A nanobody at a mixed surface of a CoA-binding protein

The surface addressed here poses a familiar problem of molecular recognition: greasy and charged groups lie side by side. Prolines and aliphatic side chains offer patches for nonpolar packing, while lysines, an arginine and glutamates stand close by and penalize a poorly matched partner. Exposed loop backbone also offers hydrogen bonds to side chains that can reach it. The target is a CoA-binding protein, possibly one domain of a longer chain, and the binder is a nanobody. Every structure and every verdict on binding below was computed; nothing was tested in the laboratory.

Target sequence: MEIQQAITTFLSAPAFAVAGASKNRSKYGNKILRCYLQNGRTAFPINPGCSDVEGHKCYTSISALPEPIESLSIITSPDVTARVVEEAIKSCVRNIWMQPGATHAGAIQRAEDAGLNVISGGPCVLVVLGYQEEA

Starting nanobody sequence: QVQLVESGGGLVQAGDSLRLSCAASGRTASFYWWGWFRQAPGKERERVASILIKRGLIDYADSVKGRFTISRDNAKRTLYLQMNTLKPEDTAVYYCAALTRSGKQYWGQGTQVTVSS

Here is the predicted structure of the unmutated complex.
């Protein structure tokens, strides 16, 4: 799948999940959530260490989400990324976007072998959606 | 348009078994994911069990592993949840949900399961 088609497919989902969401507004996990929200998209933060992010309930895992979610943004350390990808393979997630710094080569291979659409290696959803920090 | 209709709920005693059904009616849909959620009073909705249709992968919430079994009958377009060794904490409204290959979600209206001690 061409990278532009992969991005288009990812963004066509009606709702998104953000693994590695953060209450800290200087962290990308917070900026990614706010990016979806400022673009009018429904997004669910996932972080076992938080109860809410930017006024939205924060979930402990993909399996704890209150509805099936197809598109998952990952902004975690590479070791955590590998574990999140294993959960995603068993869920209805079809599209994964590993932000810069969250990539894990083994996890990419596992997700692709399972038939998931994987975006990694440089593209940033903040750039693609035109994120505005002061919005 | 697809409709999901749950049935089989009711009041049972702890230790009993119950089988829920979810019938898919309407235009034929190619489901990618088909599963069960539940919502107990005062709690958030949670996933119980699911099937990834194309890959044949079945997954269960930890709280129901070994007690609940999900299955489907393609000819009847029906999803089942066999619930054995029921506990009071299994009391909830159980919802059937499906995701089509085009990404459209369908939800049933829910069926009540009440487990008394």
């Amino acid at each position: 799948m061409e990278i532009q088609q992969a991005i288009t497919t990812f963004l066509s989902a009606p709702a998104f999940a953000v693994a590695g969401a953060s209450k800290n507004r200087s962290k990308y996990g917070n900026k990614i959530l706010r990016c979806y929200l400022q673009n009018g998209r429904t997004a669910f933060p996932i972080n076992p260490g938080c109860s809410d992010v930017e006024g939205h309930k924060c979930y402990t895992s993909i399996s704890a989400l209150p509805e099936p979610i197809e598109s998952l943004s990952i902004i975690t350390s590479p070791d955590v990324t590998a574990r999140v990808v294993e959960e995603a393979i068993k869920s209805c997630v079809r599209n994964i976007w590993m932000q810069p710094g969250a990539t894990h080569a083994g996890a990419i291979q596992r997700a692709e072998d399972a038939g998931l659409n994987v975006i990694s290696g440089g593209p940033c959803v903040l750039v693609v959606l035109g994120y505005q920090e002061e919005a | 348009q697809v409709q999901l209709v749950e049935s089989g709920g009711g009041l049972v005693q702890a230790g009993d078994s119950l089988r829920l059904s979810c019938a898919a009616s309407g235009r034929t849909a190619s489901f990618y994911w088909w599963g069960w959620f539940r919502q107990a009073p005062g709690k958030e909705r949670e996933r119980v069990a699911s099937i990834l249709i194309k890959r044949g992968l079945i997954d269960y919430a930890d709280s129901v592993k070994g007690r609940f079994t999900i299955s489907r009958d393609n000819a009847k377009r029906t999803l089942y949840l066999q619930m054995n060794t029921l506990k009071p904490e299994d009391t909830a409204v159980y919802y059937c949900a499906a995701l089509t290959r085009s990404g459209k979600q369908y939800w049933g209206q829910g069926t009540q399961v009440t487990v008394s001690s």

Residues are numbered sequentially along each chain, not by an antibody scheme. In the starting model, the binder's CDR1 placed Y32 on the target's C92 and R94, and W33 on P68 and C92. From CDR2, L52 packed on the target's K90 and S91, while R55 hydrogen-bonded to the backbone of I89. In CDR3, L99 lay against E70 and C92, R101 made a backbone hydrogen bond to R94, and Q105 met P68. The binder's framework added F37, E44, R45 and W107 around the target's K57, P66, E67 and P68. Each step below was judged against the best design so far, called the reference.

The first step combined a CDR1 mutation, Y32L, with a CDR3 mutation, L99I. Our model suggests that the pair severely hinders recognition of the target. In the reference, Y32 hydrogen-bonded to the backbone of C92 and packed on C92 and R94, while L99 packed on E70 and C92. With both changed, no dependable placement of the binder emerged. Leucine has neither the ring nor the hydroxyl of tyrosine, which may have mattered, but the pairing hides each mutation's share. The reference stayed as it was.

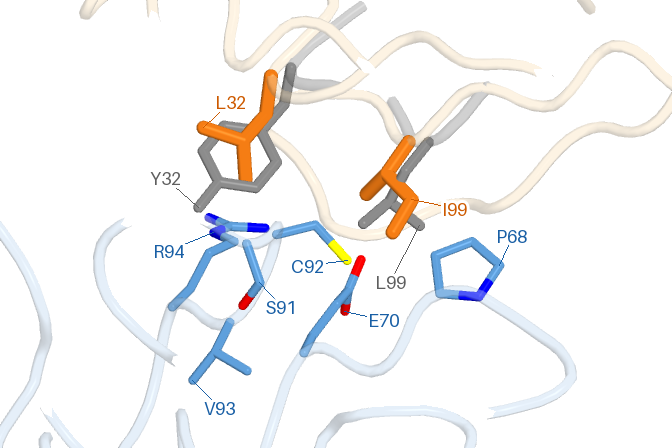
Close-up of Y32L and L99I, with old side chains gray, new ones orange and target residues, including E70, C92 and R94, blue. Throughout, dashed lines are the polar contacts of just the one model drawn; the description keeps to bonds found in a majority of the models.

Next came L57I, in CDR2. The thing to know about L57I is that it was predicted to leave the strength of the interaction about the same. L57 had only grazed the target's I89. In the new model the binder sat differently, and I57 packed on C92 and R94 instead. Leucine and isoleucine are equally greasy and alike in size, which may be why little was lost, though the shifted pose makes a direct comparison unsafe. The mutation was not carried forward.

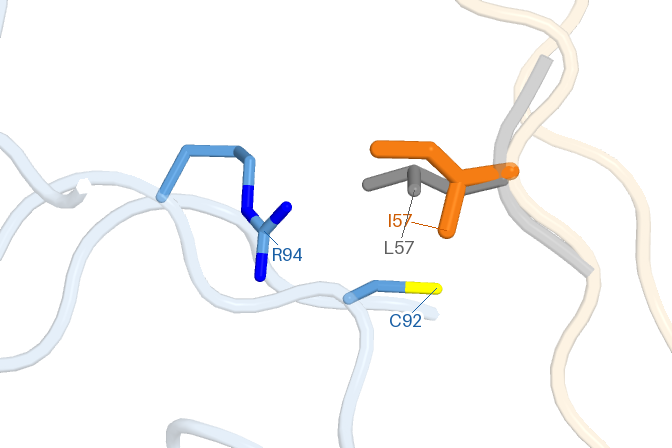
Close-up of L57I, with the old binder laid onto the new pose and the target's C92 and R94 drawn.

The following step joined Y32F in CDR1 to R101K in CDR3. Against the target, the double variant was predicted to perform better than the reference. F32 gave up tyrosine's hydrogen bond to the backbone of C92 but still packed on C92 and R94. K101 kept the backbone hydrogen bond to R94. Elsewhere, the binder's E44 gained a salt bridge with the target's K57, a pairing of opposite charges that may have contributed. Neither mutation can be credited alone. Both were carried into the new reference, in which L99 also packed on P68.

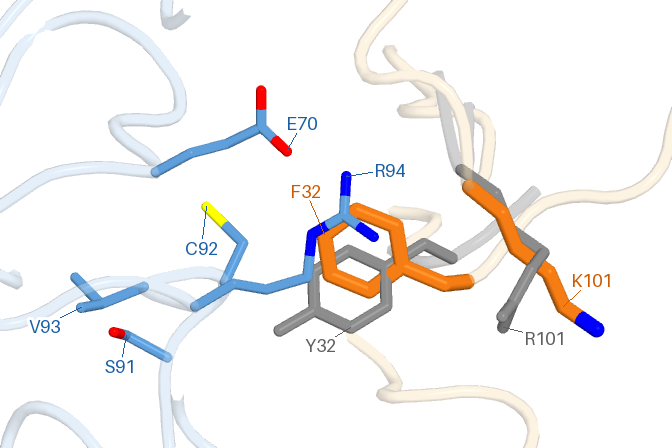
Close-up of Y32F and R101K beside the target's C92 and R94.

Two neighboring CDR3 residues changed together in the next step, S102G and G103R. Grafting the pair onto the reference was expected to loosen its grip on the target. S102 had brushed R94, and G102 made no lasting contact. G103 had come near E70 and R94; R103 packed on S12 and E70 and hydrogen-bonded to the backbone of S12. The added contacts do not explain the decline. A large charged side chain where there had been none may have cost more than it returned. The reference was kept.

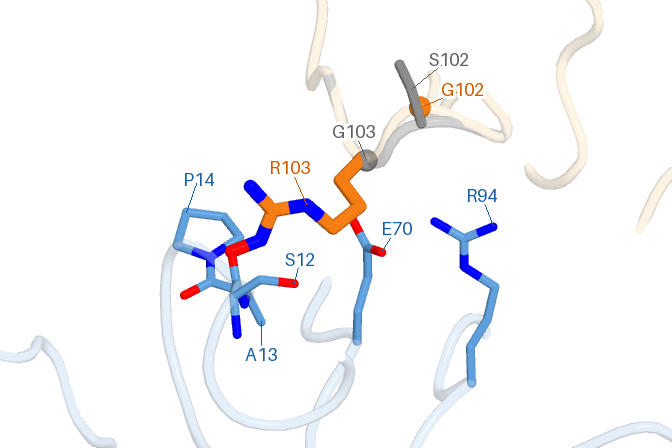
Close-up of S102G and G103R, with the target's S12, E70 and R94 among the residues drawn.

The next step paired W33V in CDR1 with L99F in CDR3. With both in place, binding to the target was predicted to be much weaker than for the reference. W33 had packed on P68 and C92, and L99 on P68, E70 and C92. For V33 and F99 the model found no pose it could trust. Valine offers far less surface than tryptophan, and phenylalanine is bulkier than leucine, so either change might be to blame. Neither was retained.

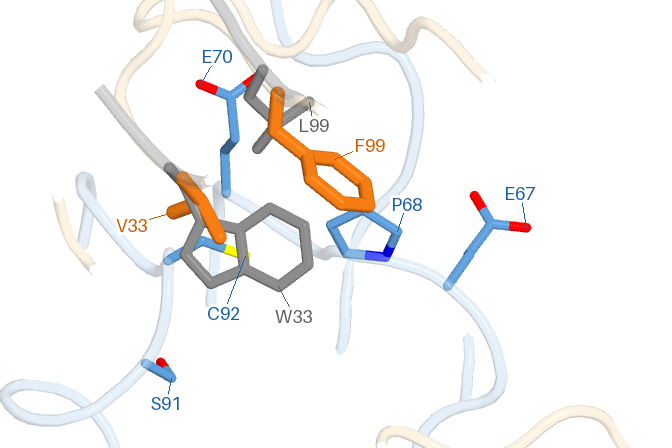
Close-up of W33V and L99F, with the variant laid onto the earlier design's pose beside the target's P68, E70 and C92.

L99F was then tried alone. Our model suggests that this mutation by itself greatly hinders recognition of the target. The leucine's packing on P68, E70 and C92 was replaced by an arrangement too uncertain to read. The larger, flat ring probably did not suit the space that leucine filled. This result shows that L99F was enough to account for a large loss in the preceding pair, leaving the effect of W33V unknown. L99 remained in the reference.

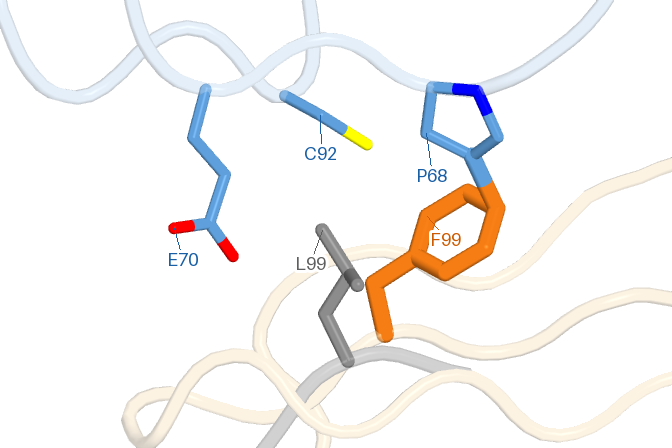
Close-up of L99F with the target's P68, E70 and C92.

D59E in CDR2 and L99I in CDR3 were the next pair. The thing to know about this pair is that it was predicted to weaken the interaction with the target. D59 had only skimmed K90, whereas the longer E59 packed on it. I99 kept leucine's contacts with P68, E70 and C92. On paper nothing was lost, so the contacts do not explain the result, and the pairing leaves the responsible mutation unidentified. The reference did not change.

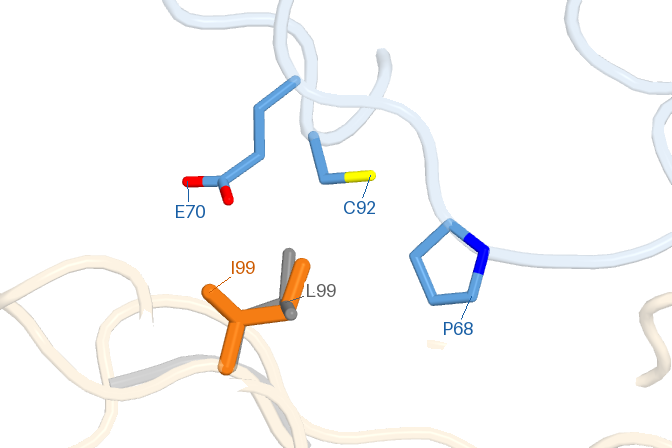
Close-up of L99I with the target's P68, E70 and C92.

Attention moved to CDR2 with L52D. Against the target, the L52D variant was predicted to perform much worse than the reference. L52 had packed on S91; D52 could not be placed with any assurance. Exchanging a greasy side chain for a charged one probably removed packing that the nearby lysine, K90, did not make up for. Leucine was kept.

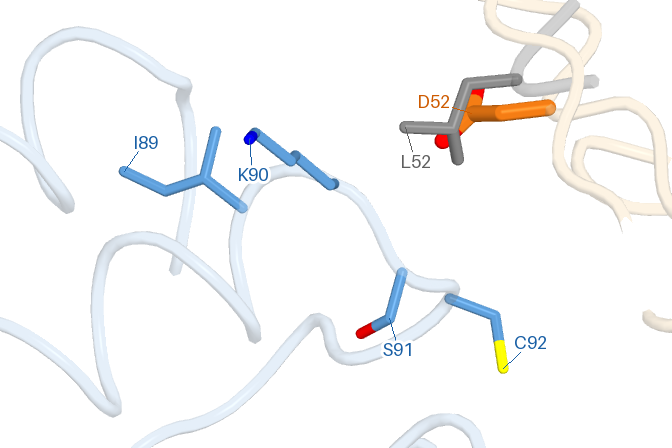
Close-up of L52D with the target's I89, K90, S91 and C92.

The same position then received a small nonpolar residue, L52A. Grafting L52A onto the reference was expected to loosen its grip on the target severely. The leucine's packing on S91 gave way to a model without a reliable interface. Alanine is nonpolar but much smaller, which suggests that greasiness without enough bulk does not suffice here. L52 stayed in place.

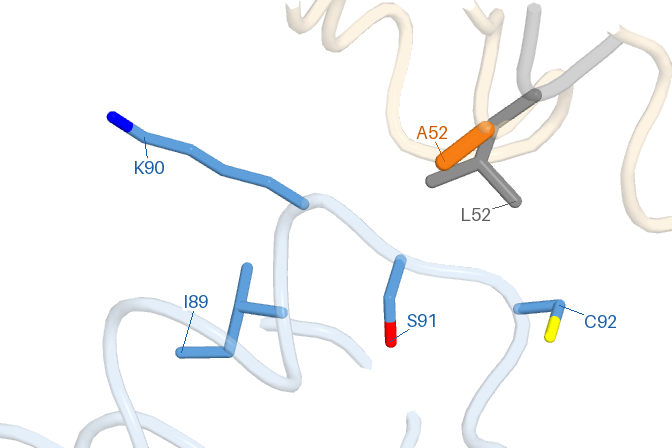
Close-up of L52A with the target's I89, K90, S91 and C92.

In CDR3, S102D followed. With S102D in place, binding to the target was predicted to be about the same as for the reference. S102 had just brushed R94, and D102 formed no lasting contact despite its opposite charge. The binder's E44 gained packing on the target's Y59. A position that contributes little directly can plausibly accept such a change. The mutation was not adopted.

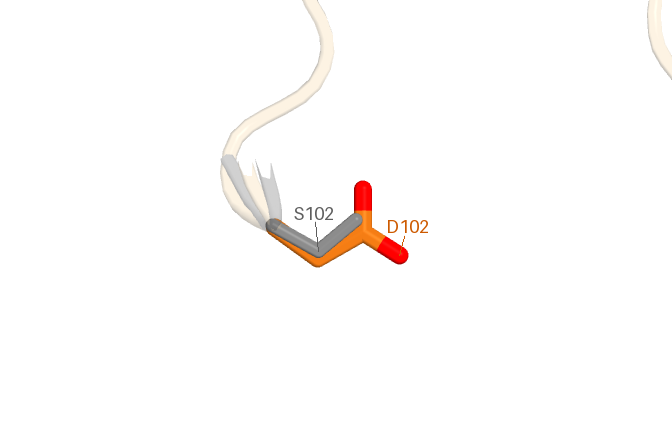
Close-up of S102D, with no target residue close enough to be drawn.

The next step combined F32E in CDR1 with R55Y in CDR2. Our model suggests that together they greatly hinder recognition of the target. F32 had packed on C92 and R94, and R55 had hydrogen-bonded to the backbone of I89. No trustworthy pose showed what replaced those contacts. Glutamate could in principle attract R94, but it lacks phenylalanine's nonpolar ring, a likely handicap. The two effects cannot be separated, and the reference was retained.

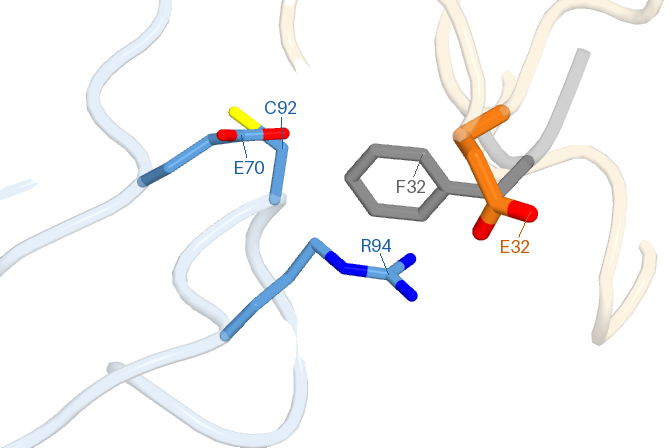
Close-up of F32E with the target's E70, C92 and R94.

R55K in CDR2 and S102N in CDR3 were then tried together. The thing to know about this pair is that it was predicted to leave the interaction with the target about as strong as before. K55 exchanged arginine's hydrogen bond to the backbone of I89 for one to the backbone of A114. N102 lost the slight touch on R94. Lysine is also long and positively charged, which may explain why the exchange was tolerated. Neither mutation was carried forward.

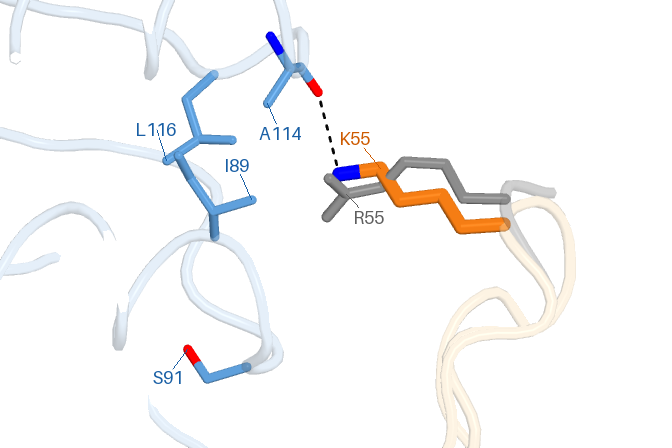
Close-up of R55K with the target's I89, S91, A114 and L116.

A single CDR3 mutation, Q105H, came next. Against the target, the Q105H variant was predicted to perform better than the reference. Q105 had packed on P68 and hydrogen-bonded to its backbone. H105 kept the packing, extended it to P14 and formed a hydrogen bond to E70 in place of the old one. Histidine's ring can both pack and hydrogen-bond, which probably suits this mix of prolines and glutamate. H105 entered the reference.

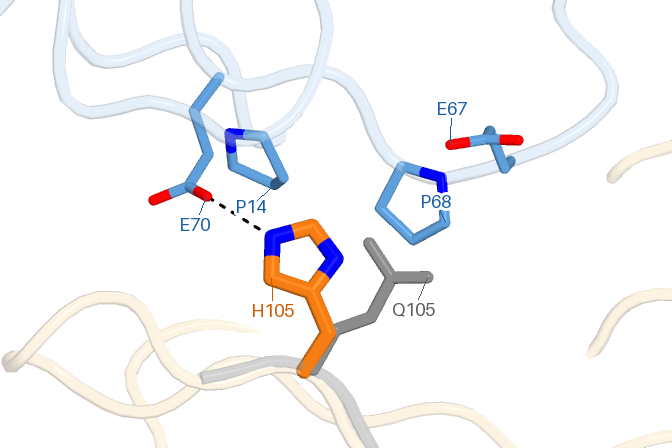
Close-up of Q105H with the target's P14, E67, P68 and E70.

L52D returned, now joined by L99N in CDR3. Grafting the pair onto the reference was expected to loosen its grip on the target severely. L52 had packed on K90 and S91, and L99 on P68, E70 and C92; afterwards the binder's position was unresolved. Both mutations put polar groups where nonpolar ones had packed, a probable cost. L52D had already fared as badly alone, so this step says little about L99N. Both leucines stayed.

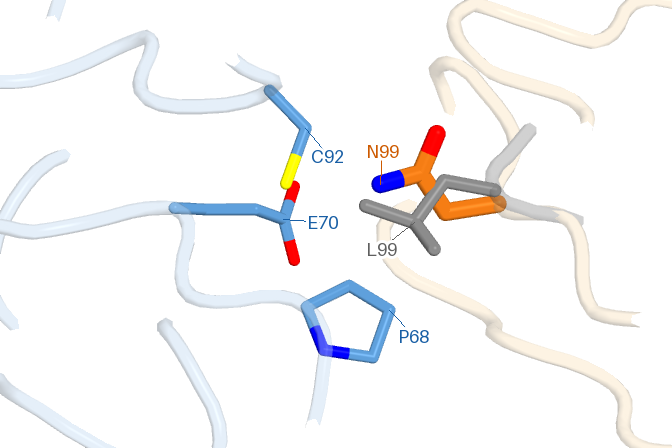
Close-up of L99N, with the variant laid onto the earlier design's pose beside the target's P68, E70 and C92.

L52F then tested an aromatic side chain in CDR2. With L52F in place, binding to the target was predicted to be much weaker than for the reference. Leucine's packing on K90 and S91 was not replaced by any interface the model could support. Phenylalanine is nonpolar but larger, so excess bulk may be the difficulty. The reference kept L52.

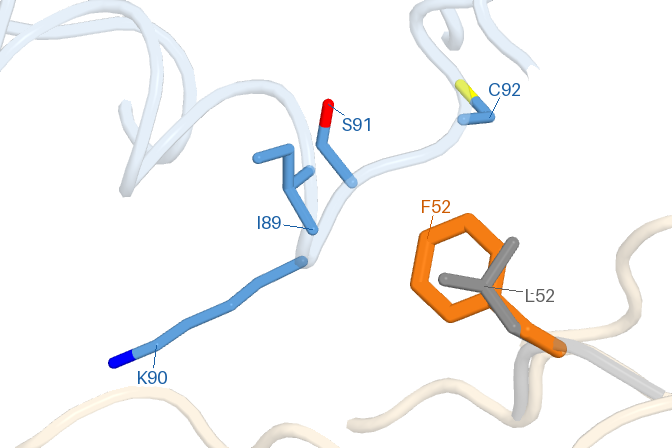
Close-up of L52F, with the variant laid onto the earlier design's pose beside the target's I89, K90, S91 and C92.

The next step joined K54D in CDR2 to L99V in CDR3. Our model suggests that the pair greatly enhances recognition of the target. Neither K54 nor D54 made a lasting contact, and V99 preserved leucine's packing on P68, E70 and C92. The contacts therefore do not explain the gain. Replacing a positive charge with a negative one may ease repulsion from the target's lysines and arginine, but the step does not separate that from the effect of valine. Both mutations joined the reference.

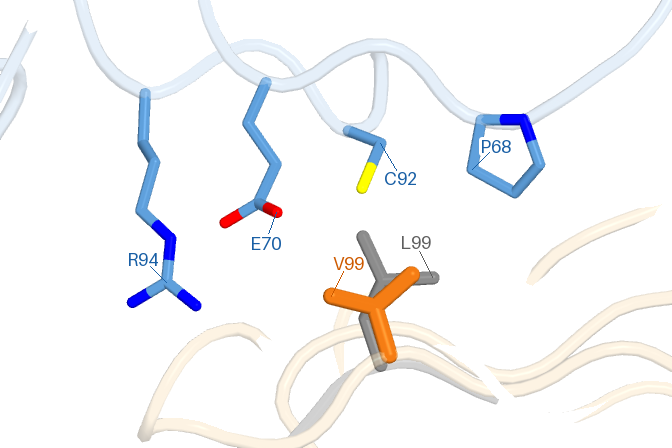
Close-up of L99V with the target's P68, E70, C92 and R94.

Two CDR2 mutations followed, L52Q and R55I. The thing to know about this pair is that it was predicted to weaken the interaction with the target greatly. Q52 merely skimmed I89, K90 and S91, where leucine had packed on K90 and S91. I55 lost arginine's hydrogen bond to the backbone of I89, as its hydrocarbon side chain cannot form one, and only grazed I89 and A114. L57 gained packing on I89, but V99 lost its packing on C92. The reference was unchanged.

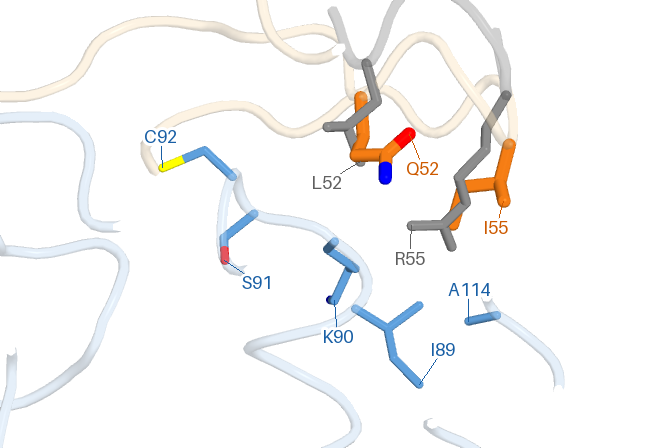
Close-up of L52Q and R55I with the target's I89, K90, S91, C92 and A114.

L52V and R55S changed the same two positions. Against the target, the double variant was predicted to perform much worse than the reference. V52 still packed on K90 but not on S91, and S55 made no lasting contact in place of arginine's hydrogen bond to I89. New packing by L57 on I89 and by D59 on K90 did not offset the decline. Both replacements are smaller than the originals, which may have cost them reach. They were not kept.

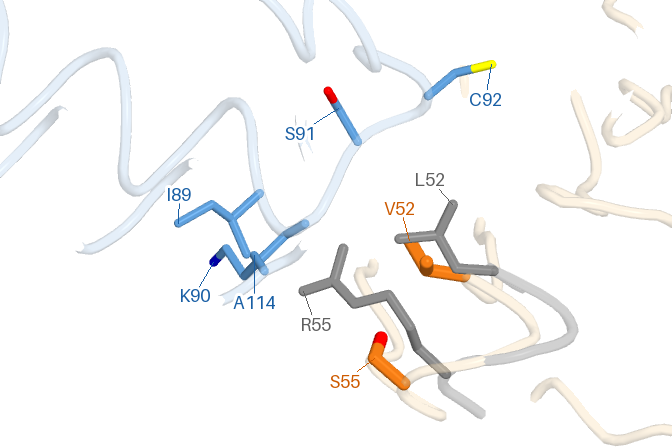
Close-up of L52V and R55S with the target's I89, K90, S91, C92 and A114.

The overall best design was therefore the one carrying Y32F, K54D, L99V, R101K and Q105H. It was predicted to bind far better than the starting nanobody, with a confidently modelled interface.

Final nanobody sequence: QVQLVESGGGLVQAGDSLRLSCAASGRTASFFWWGWFRQAPGKERERVASILIDRGLIDYADSVKGRFTISRDNAKRTLYLQMNTLKPEDTAVYYCAAVTKSGKHYWGQGTQVTVSS

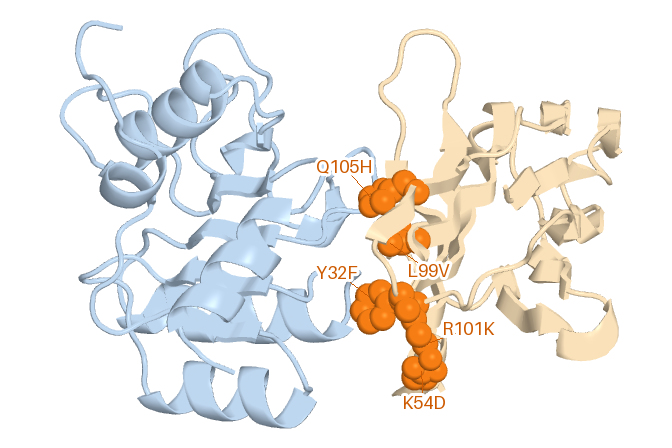
The whole final complex, with the target pale blue, the binder pale orange and the side chains that differ from the start shown as orange spheres.

For this target, the predictions favor a nonpolar core with polar contacts around it. The clearest demand is at binder position 52, against K90 and S91: leucine was preferred, while aspartate, alanine and phenylalanine each did much worse alone. Glutamine and valine also failed there, though alongside changes at R55. At position 99, facing P68, E70 and C92, a compact aliphatic residue looks best. Valine came with the large gain shared with K54D, phenylalanine alone was strongly disfavored, and isoleucine appeared only in pairs that did worse.

At position 32, an aromatic ring against C92 and R94 is favored; leucine and glutamate appeared only in failing pairs. W33 packs on P68 and C92 and is best kept, though its one replacement was tested beside the damaging L99F. Position 55 seems to want a long, positively charged side chain that can hydrogen-bond to target backbone. Arginine and lysine served, whereas tyrosine, isoleucine and serine all occurred in failing pairs.

Histidine at 105 has the cleanest support among the gains, meeting P14, P68 and E70. Lysine at 101 keeps the backbone hydrogen bond to R94, and aspartate at 54 is promising but not proven separately. Position 102 appears tolerant, while arginine at 103 is a doubtful choice. The framework residues F37, E44, R45 and W107 line the target's K57, Y59, P66, E67 and P68; they were never varied, so keeping them is the cautious course. Above all, the predictions advise against placing charge or the wrong bulk at position 52, or a large ring at position 99.